The target is an ATP synthase F1 complex delta/epsilon subunit N-terminal domain-containing protein from unclassified Candidatus Omnitrophota.

Target sequence: MSYQLQIITPQGKAYENQIEHAEVPAESGYFGVLSNHAPLLSSSAGGRLTLREKGGKTRVFSVGPGFFETRKNQAVLMTESFSEKN

Starting nanobody, numbered sequentially along the chain: QVKLQESGGGLVQPGESLTLSCAVSVRFSNVYSNGWYRQAPGKQREMVASINFDGKTNYLDSVKGRFTVSRDNTKNTVKLQMNSLKPEDTAIYYCNAMVRLDDEYDAYWGQGTQVTVSS

Predicted starting complex, target first:
Amino acid sequence: MSYQLQIITPQGKAYENQIEHAEVPAESGYFGVLSNHAPLLSSSAGGRLTLREKGGKTRVFSVGPGFFETRKNQAVLMTESFSEKN
Amino acid sequence: QVKLQESGGGLVQPGESLTLSCAVSVRFSNVYSNGWYRQAPGKQREMVASINFDGKTNYLDSVKGRFTVSRDNTKNTVKLQMNSLKPEDTAIYYCNAMVRLDDEYDAYWGQGTQVTVSS
Repeated sequence: MSYQLQIITPQGKAYENQIEHAEVPAESGYFGVLSNHAPLLSSSAGGRLTLREKGGKTRVFSVGPGFFETRKNQAVLMTESFSEKN
Repeated sequence: QVKLQESGGGLVQPGESLTLSCAVSVRFSNVYSNGWYRQAPGKQREMVASINFDGKTNYLDSVKGRFTVSRDNTKNTVKLQMNSLKPEDTAIYYCNAMVRLDDEYDAYWGQGTQVTVSS
């Protein structure tokens, strides 16, 4: 199962893909987001974002403060900064 | 149509204070975060302060304890209180907003207001 994730920064949309799982930084700690997650709107202090994309590839990013929303099997991360870790 | 308008910039002496205001043309129920950014000549634009829908704030390390961001939901304004100003705070200051309209999230920017702290 997968869902669409968009990542939006002040400069515009930085990421859009179908993903299977996201590990998202919360205020303290992290939480996992699978497909059909219950509706959620939560602030994020930033940190490591780990995504498993459709097809199984795992990518790791650094994100700044912002917020995360999931509903209707879609998700958006609004963040002040976004860059991929090697 | 989302519009942001900054005001309150000016020329001040080191150690003085300024309050910047940003008027936002949409109701704050559609605004999920607000930020203040600055850009000095020859530098990249940098985040100074932000405030989310739930009131949580974040600050650039060099302004912590001196600057305070706040929202006034009754006036649809975002303010930046700048205390103990230093010459290195000289920049054009921009406000932004992360807005959801018609199930679409976008960032919107004001045109900027100049803050000059004399050396």

All structures and outcomes here are computed predictions, and none has been checked by experiment.

When R100Q is modeled in the binder's CDR3, the predicted complex is destabilized. R100 forms a salt bridge with target E69 while sitting near the like charge of target R71. Glutamine removes the repulsion but also the bridge, and only grazes R71, which suggests that the bridge is worth more than the repulsion costs. The starting design remains the template, the best design so far, on which each variant is built.

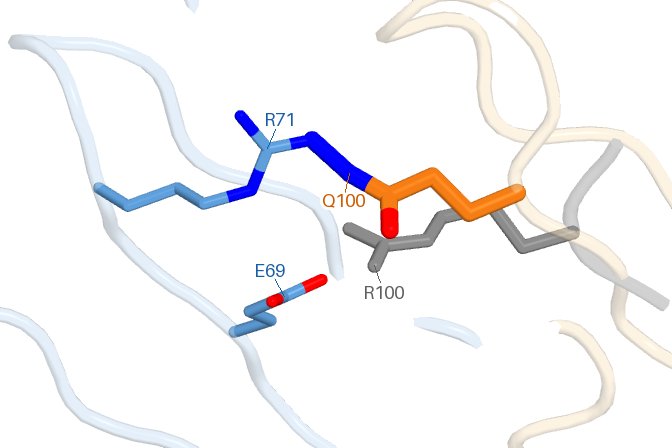
R100Q beside target E69 and R71, with the old side chain gray, the new one orange and target residues blue. Here and below, any dashes link polar atoms that lie close in one sampled model; only those that persist from model to model count as bonds in the text.

The thing to know about D54R, in CDR2, is that it weakens the predicted interaction. The aspartate hydrogen-bonds to target S43, whereas arginine bonds to the backbone of target L41. Binder N52 also loses its bond to S43, and packing elsewhere is reshuffled. The new contacts apparently cannot make up for the polar network around S43, and the mutation is dropped.

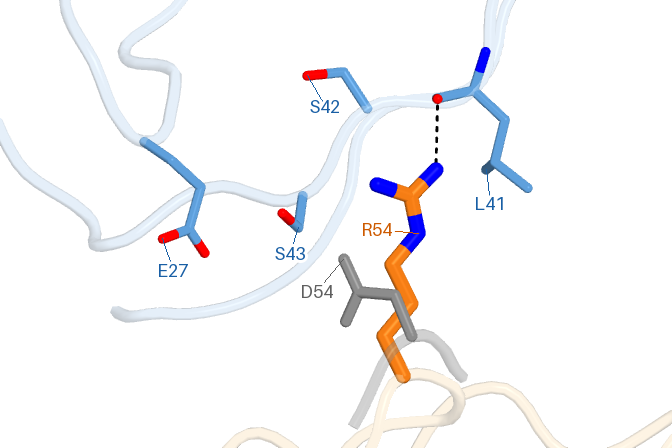
D54R with target L41, S42 and S43.

With N58H under evaluation, the resulting nanobody is predicted to bind more tightly than the template. This CDR2 position keeps its contact with target P65, and histidine adds a hydrogen bond to target E27. That bond may outweigh the accompanying losses, which include the salt bridge from binder K56 to E27 and the hydrogen bond from binder S50 to target E80. N58H enters the template.

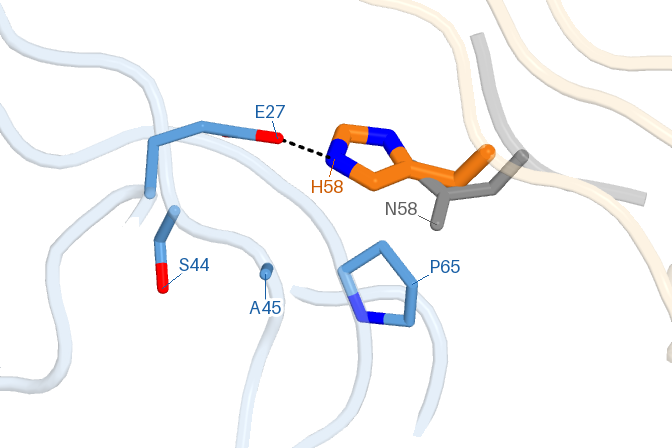
N58H with target E27, A45 and P65.

Consider K56E, also in CDR2, which is predicted to worsen binding sharply. The lysine lies against target E27 and S43. Glutamate gives up that packing and brings a negative charge up to E27, while binder H58 loses its hydrogen bond to the same residue. Repulsion between the acids is the likely cause, and K56 stays.

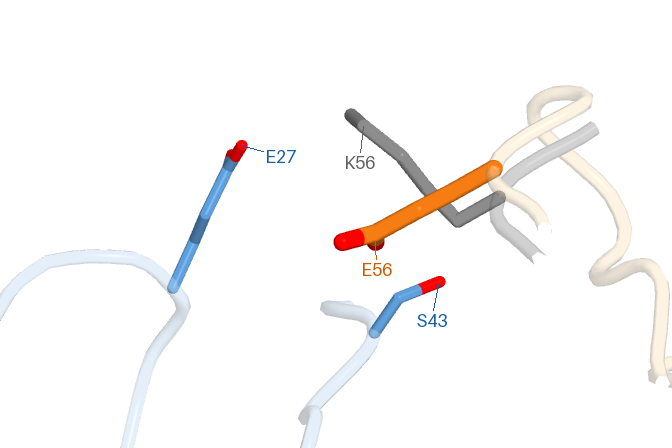
K56E beside target E27 and S43.

Introduce F53L and the result is a large decline in predicted binding. The CDR2 phenylalanine spans target L41, S42 and F67, but leucine reaches only F67. The binder shifts on the target, and its H58 no longer bonds to target E27. The broad ring seems to help seat the whole loop, so the template is unchanged.

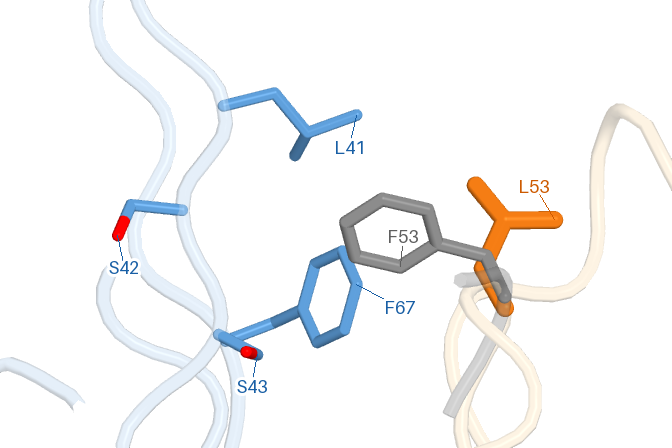
F53L with target L41, S42 and F67.

When S33N is modeled in CDR1, the complex is predicted to be less stable. Serine and asparagine both touch target F67. Elsewhere, binder K56 loses contact with target S43, while CDR3 gains some packing. These contacts do not clearly explain the decline, although room for a larger side chain may be limited. S33 is retained.

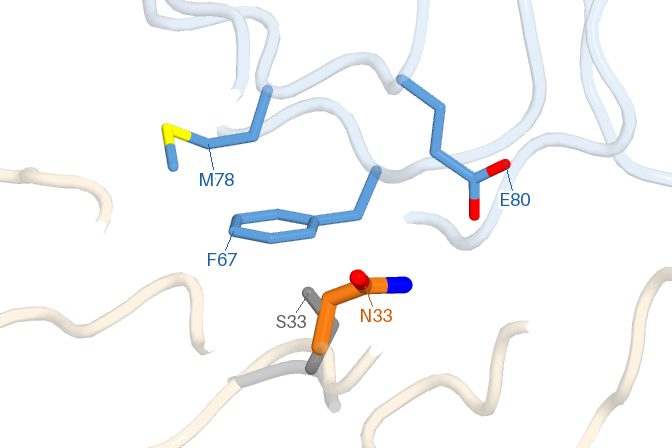
S33N with target F67, M78 and E80.

The point about A107Y is that it weakens the computed interaction. In CDR3, the alanine only brushes target T9 and P10, whereas tyrosine covers both along with I8 and M78. However, binder framework residue W109 loses its hydrogen bond to the P10 backbone. The ring may gain its contacts by crowding a neighbor, and it is not carried forward.

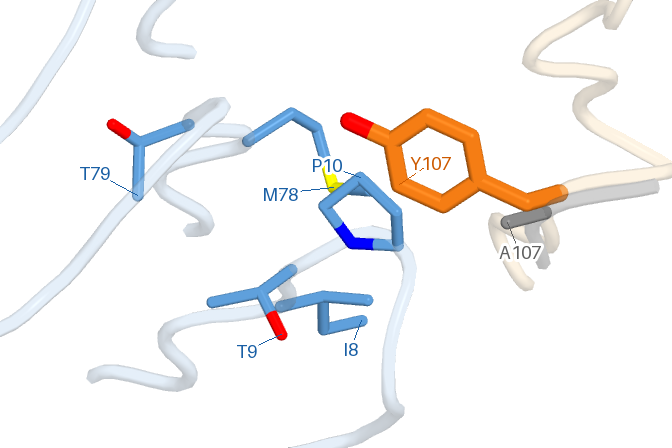
A107Y with target I8, T9, P10 and M78.

The variant under evaluation is D103N, and it is predicted to bind about as tightly as the template. The salt bridge from this CDR3 aspartate to target R71 becomes a hydrogen bond. A neutral polar partner appears to serve R71 about as well as a charged one here. With no clear gain, the template keeps D103.

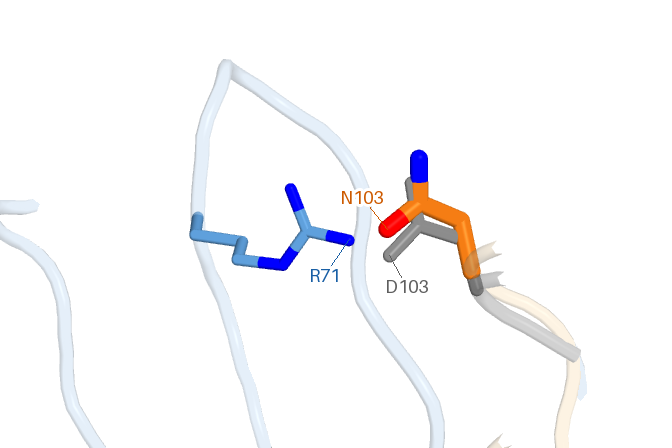
D103N beside target R71.

Take D54L, which makes modeled binding much worse. Leucine cannot replace the aspartate's hydrogen bond to target S43 and finds no lasting contact of its own. Nearby in CDR2, N52 loses its bond to the backbone of target G66, and F53 comes off target S42. As with D54R, removing the aspartate disturbs N52, suggesting that D54 helps organize the loop. It stays in place.

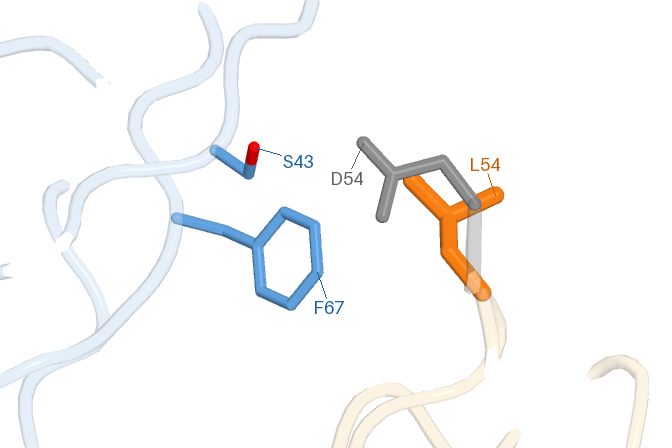
D54L with target S43 and F67.

Introduce M98W in CDR3 and predicted binding improves. In the template, methionine contacts target F67 and M78. Tryptophan keeps both and extends across target I8, T9 and P10. Covering this largely nonpolar patch probably repays the loss of binder F53's contact with F67 and binder W109's bond to the P10 backbone. A107Y lost that bond too, so the position from which a ring reaches the patch seems to matter. M98W joins N58H in the template.

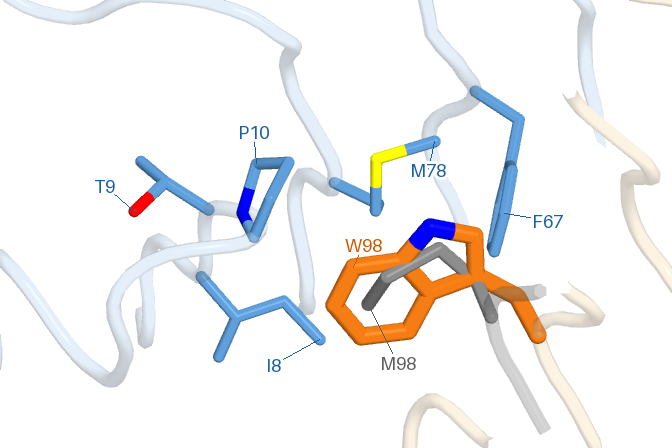
M98W with target I8, T9, P10, F67 and M78.

When R100W is modeled, the predicted complex is strongly destabilized. Tryptophan rests against target R71 but cannot form arginine's salt bridge with target E69, and the bridge from binder D103 to R71 disappears too. Together with R100Q, this suggests that pairing with E69 matters more than relieving repulsion or adding bulk. R100 remains.

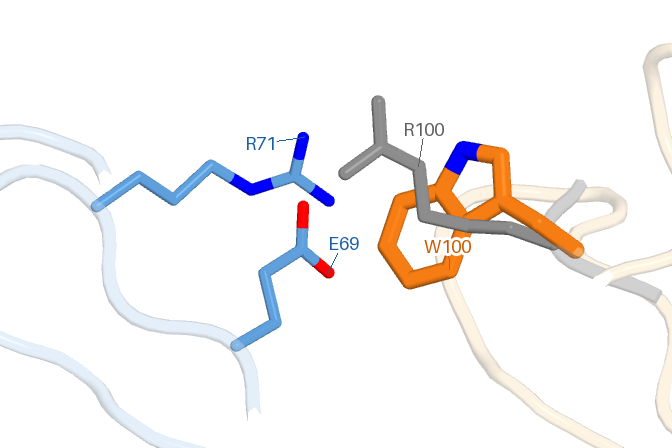
R100W beside target E69 and R71.

The thing to note about H58D is that it greatly weakens the predicted interaction. In the current template, histidine hydrogen-bonds to target E27 and nestles against E27, A45 and P65. Aspartate keeps only P65, and binder Y37 loses contact with target P10. Beyond the lost contacts, an acid near E27 is probably unfavorable, as K56E also suggests. H58 is kept.

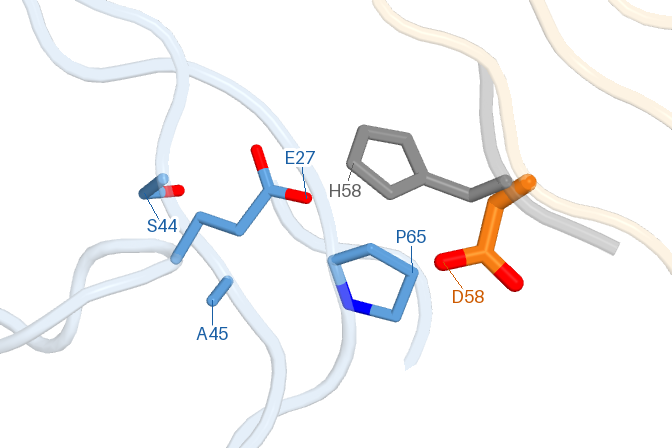
H58D with target E27, A45 and P65.

Evaluating N52R gives a nanobody expected to bind far more loosely than the template. The CDR2 asparagine hydrogen-bonds to target S43 and the backbone of target G66. With arginine, the binder cannot be placed reliably, so there are no new contacts to interpret. A long, charged side chain plausibly does not fit where the compact amide sits, and the mutation is discarded.

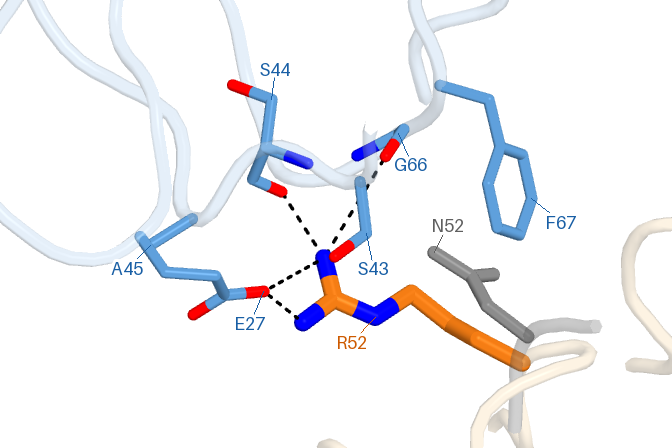
N52R with target S43, G66 and F67.

Consider Y32N, in CDR1, which leaves predicted binding about where it was. Asparagine touches target L41 and F67, as tyrosine does, and binder D103 picks up a salt bridge with target K72. The aromatic ring seems dispensable in this template, though the added bridge could mask a small loss. Y32 stays.

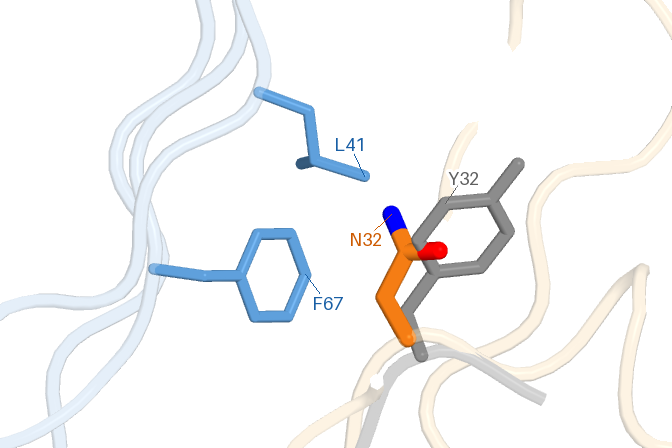
Y32N beside target L41 and F67.

Introduce Y105I and what follows is an improvement in computed binding. The CDR3 tyrosine lies against target F67, E69 and V76 and hydrogen-bonds to E69. Isoleucine keeps F67 and V76, leaves E69 and reaches target I8. Meanwhile, binder Y32 takes over hydrogen bonding to E69, and binder R100 settles against target R71. The branched side chain may suit the nonpolar strand surface better while freeing E69 for another partner. Y105I is added to the template.

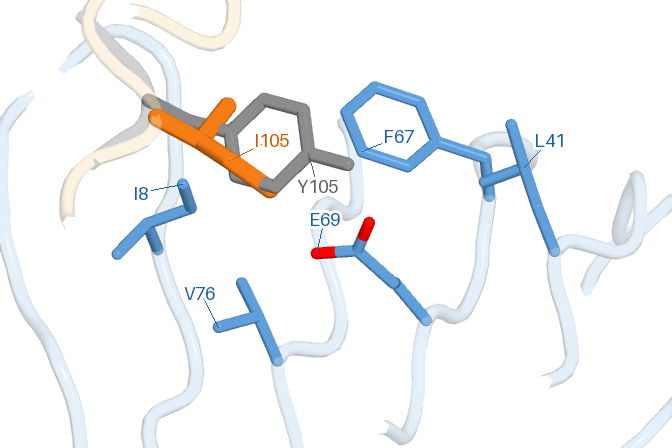
Y105I with target I8, F67, E69 and V76.

When S33E is modeled, the predicted complex loses stability. Glutamate preserves serine's contact with target F67 but places a negative charge near target E80. Repulsion probably contributes, yet neutral asparagine also fares worse here, so size may be the shared problem. The template keeps serine.

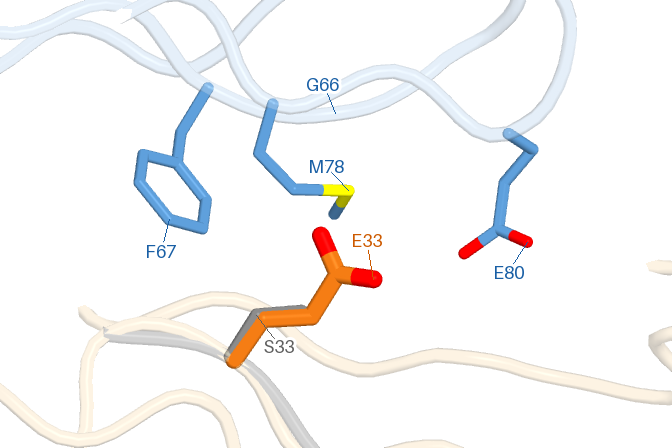
S33E with target F67, M78 and E80.

What matters about F53I is that it weakens the modeled interaction. In this template, phenylalanine rests on target L41 and S42, whereas isoleucine only skims L41. As with leucine, a smaller aliphatic side chain seems unable to match the reach and flat face of the ring. F53 is retained.

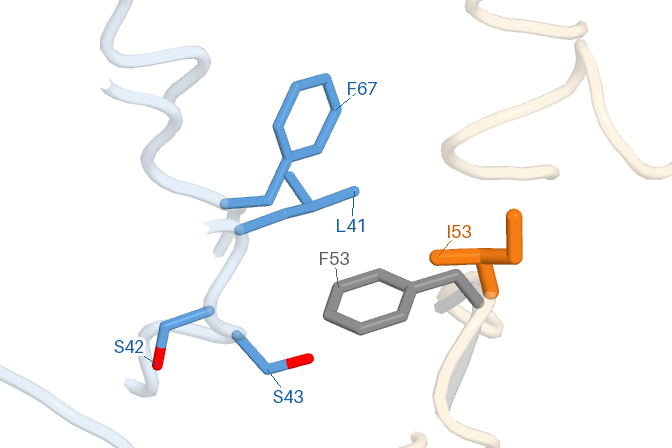
F53I with target L41, S42 and F67.

The best design overall is N58H+M98W+Y105I. It is predicted to bind far better than the starting nanobody, and its interface is modeled with confidence.

Final sequence: QVKLQESGGGLVQPGESLTLSCAVSVRFSNVYSNGWYRQAPGKQREMVASINFDGKTHYLDSVKGRFTVSRDNTKNTVKLQMNSLKPEDTAIYYCNAWVRLDDEIDAYWGQGTQVTVSS

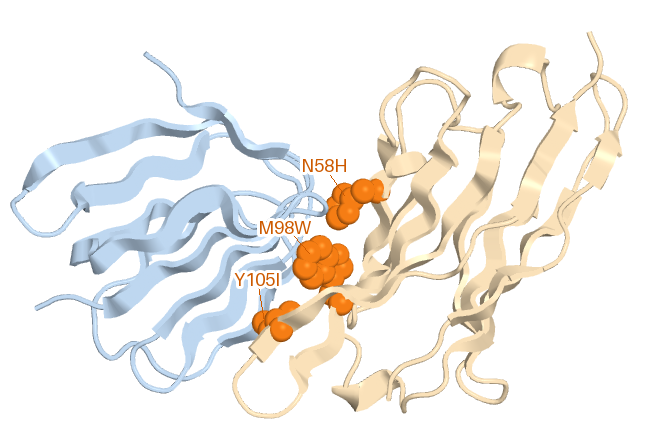
The whole final complex, with the target pale blue, the binder pale orange and the side chains of N58H+M98W+Y105I as orange spheres.

For this target, the predictions favor nonpolar coverage of the surface formed by I8, P10, F67, V76 and M78. The binder's CDR3 supplies it with a large aromatic at 98 and a branched aliphatic at 105. Binder framework residues Y37, M47 and W109 add contacts around target P10 and E80, though no variant tests them. Next to this surface, arginine is favored at binder position 100, paired with target E69. Binder positions 103 and 32 tolerate asparagine, but the test at 32 precedes that tyrosine's hydrogen bond to E69.

In the binder's CDR2, the predictions favor the short hydrogen-bonding side chains N52 and D54 around target S43, an aromatic ring at 53 over target L41 and S42, and lysine at 56 and histidine at 58 facing target E27. They disfavor acids near target E27 or E80, arginine at binder 52 or 54, leucine at 54, aliphatic replacements at 53, and giving up the salt bridge at 100. Binder positions 33 and 107 are predicted to do best when left small, even where a larger side chain would touch more of the target.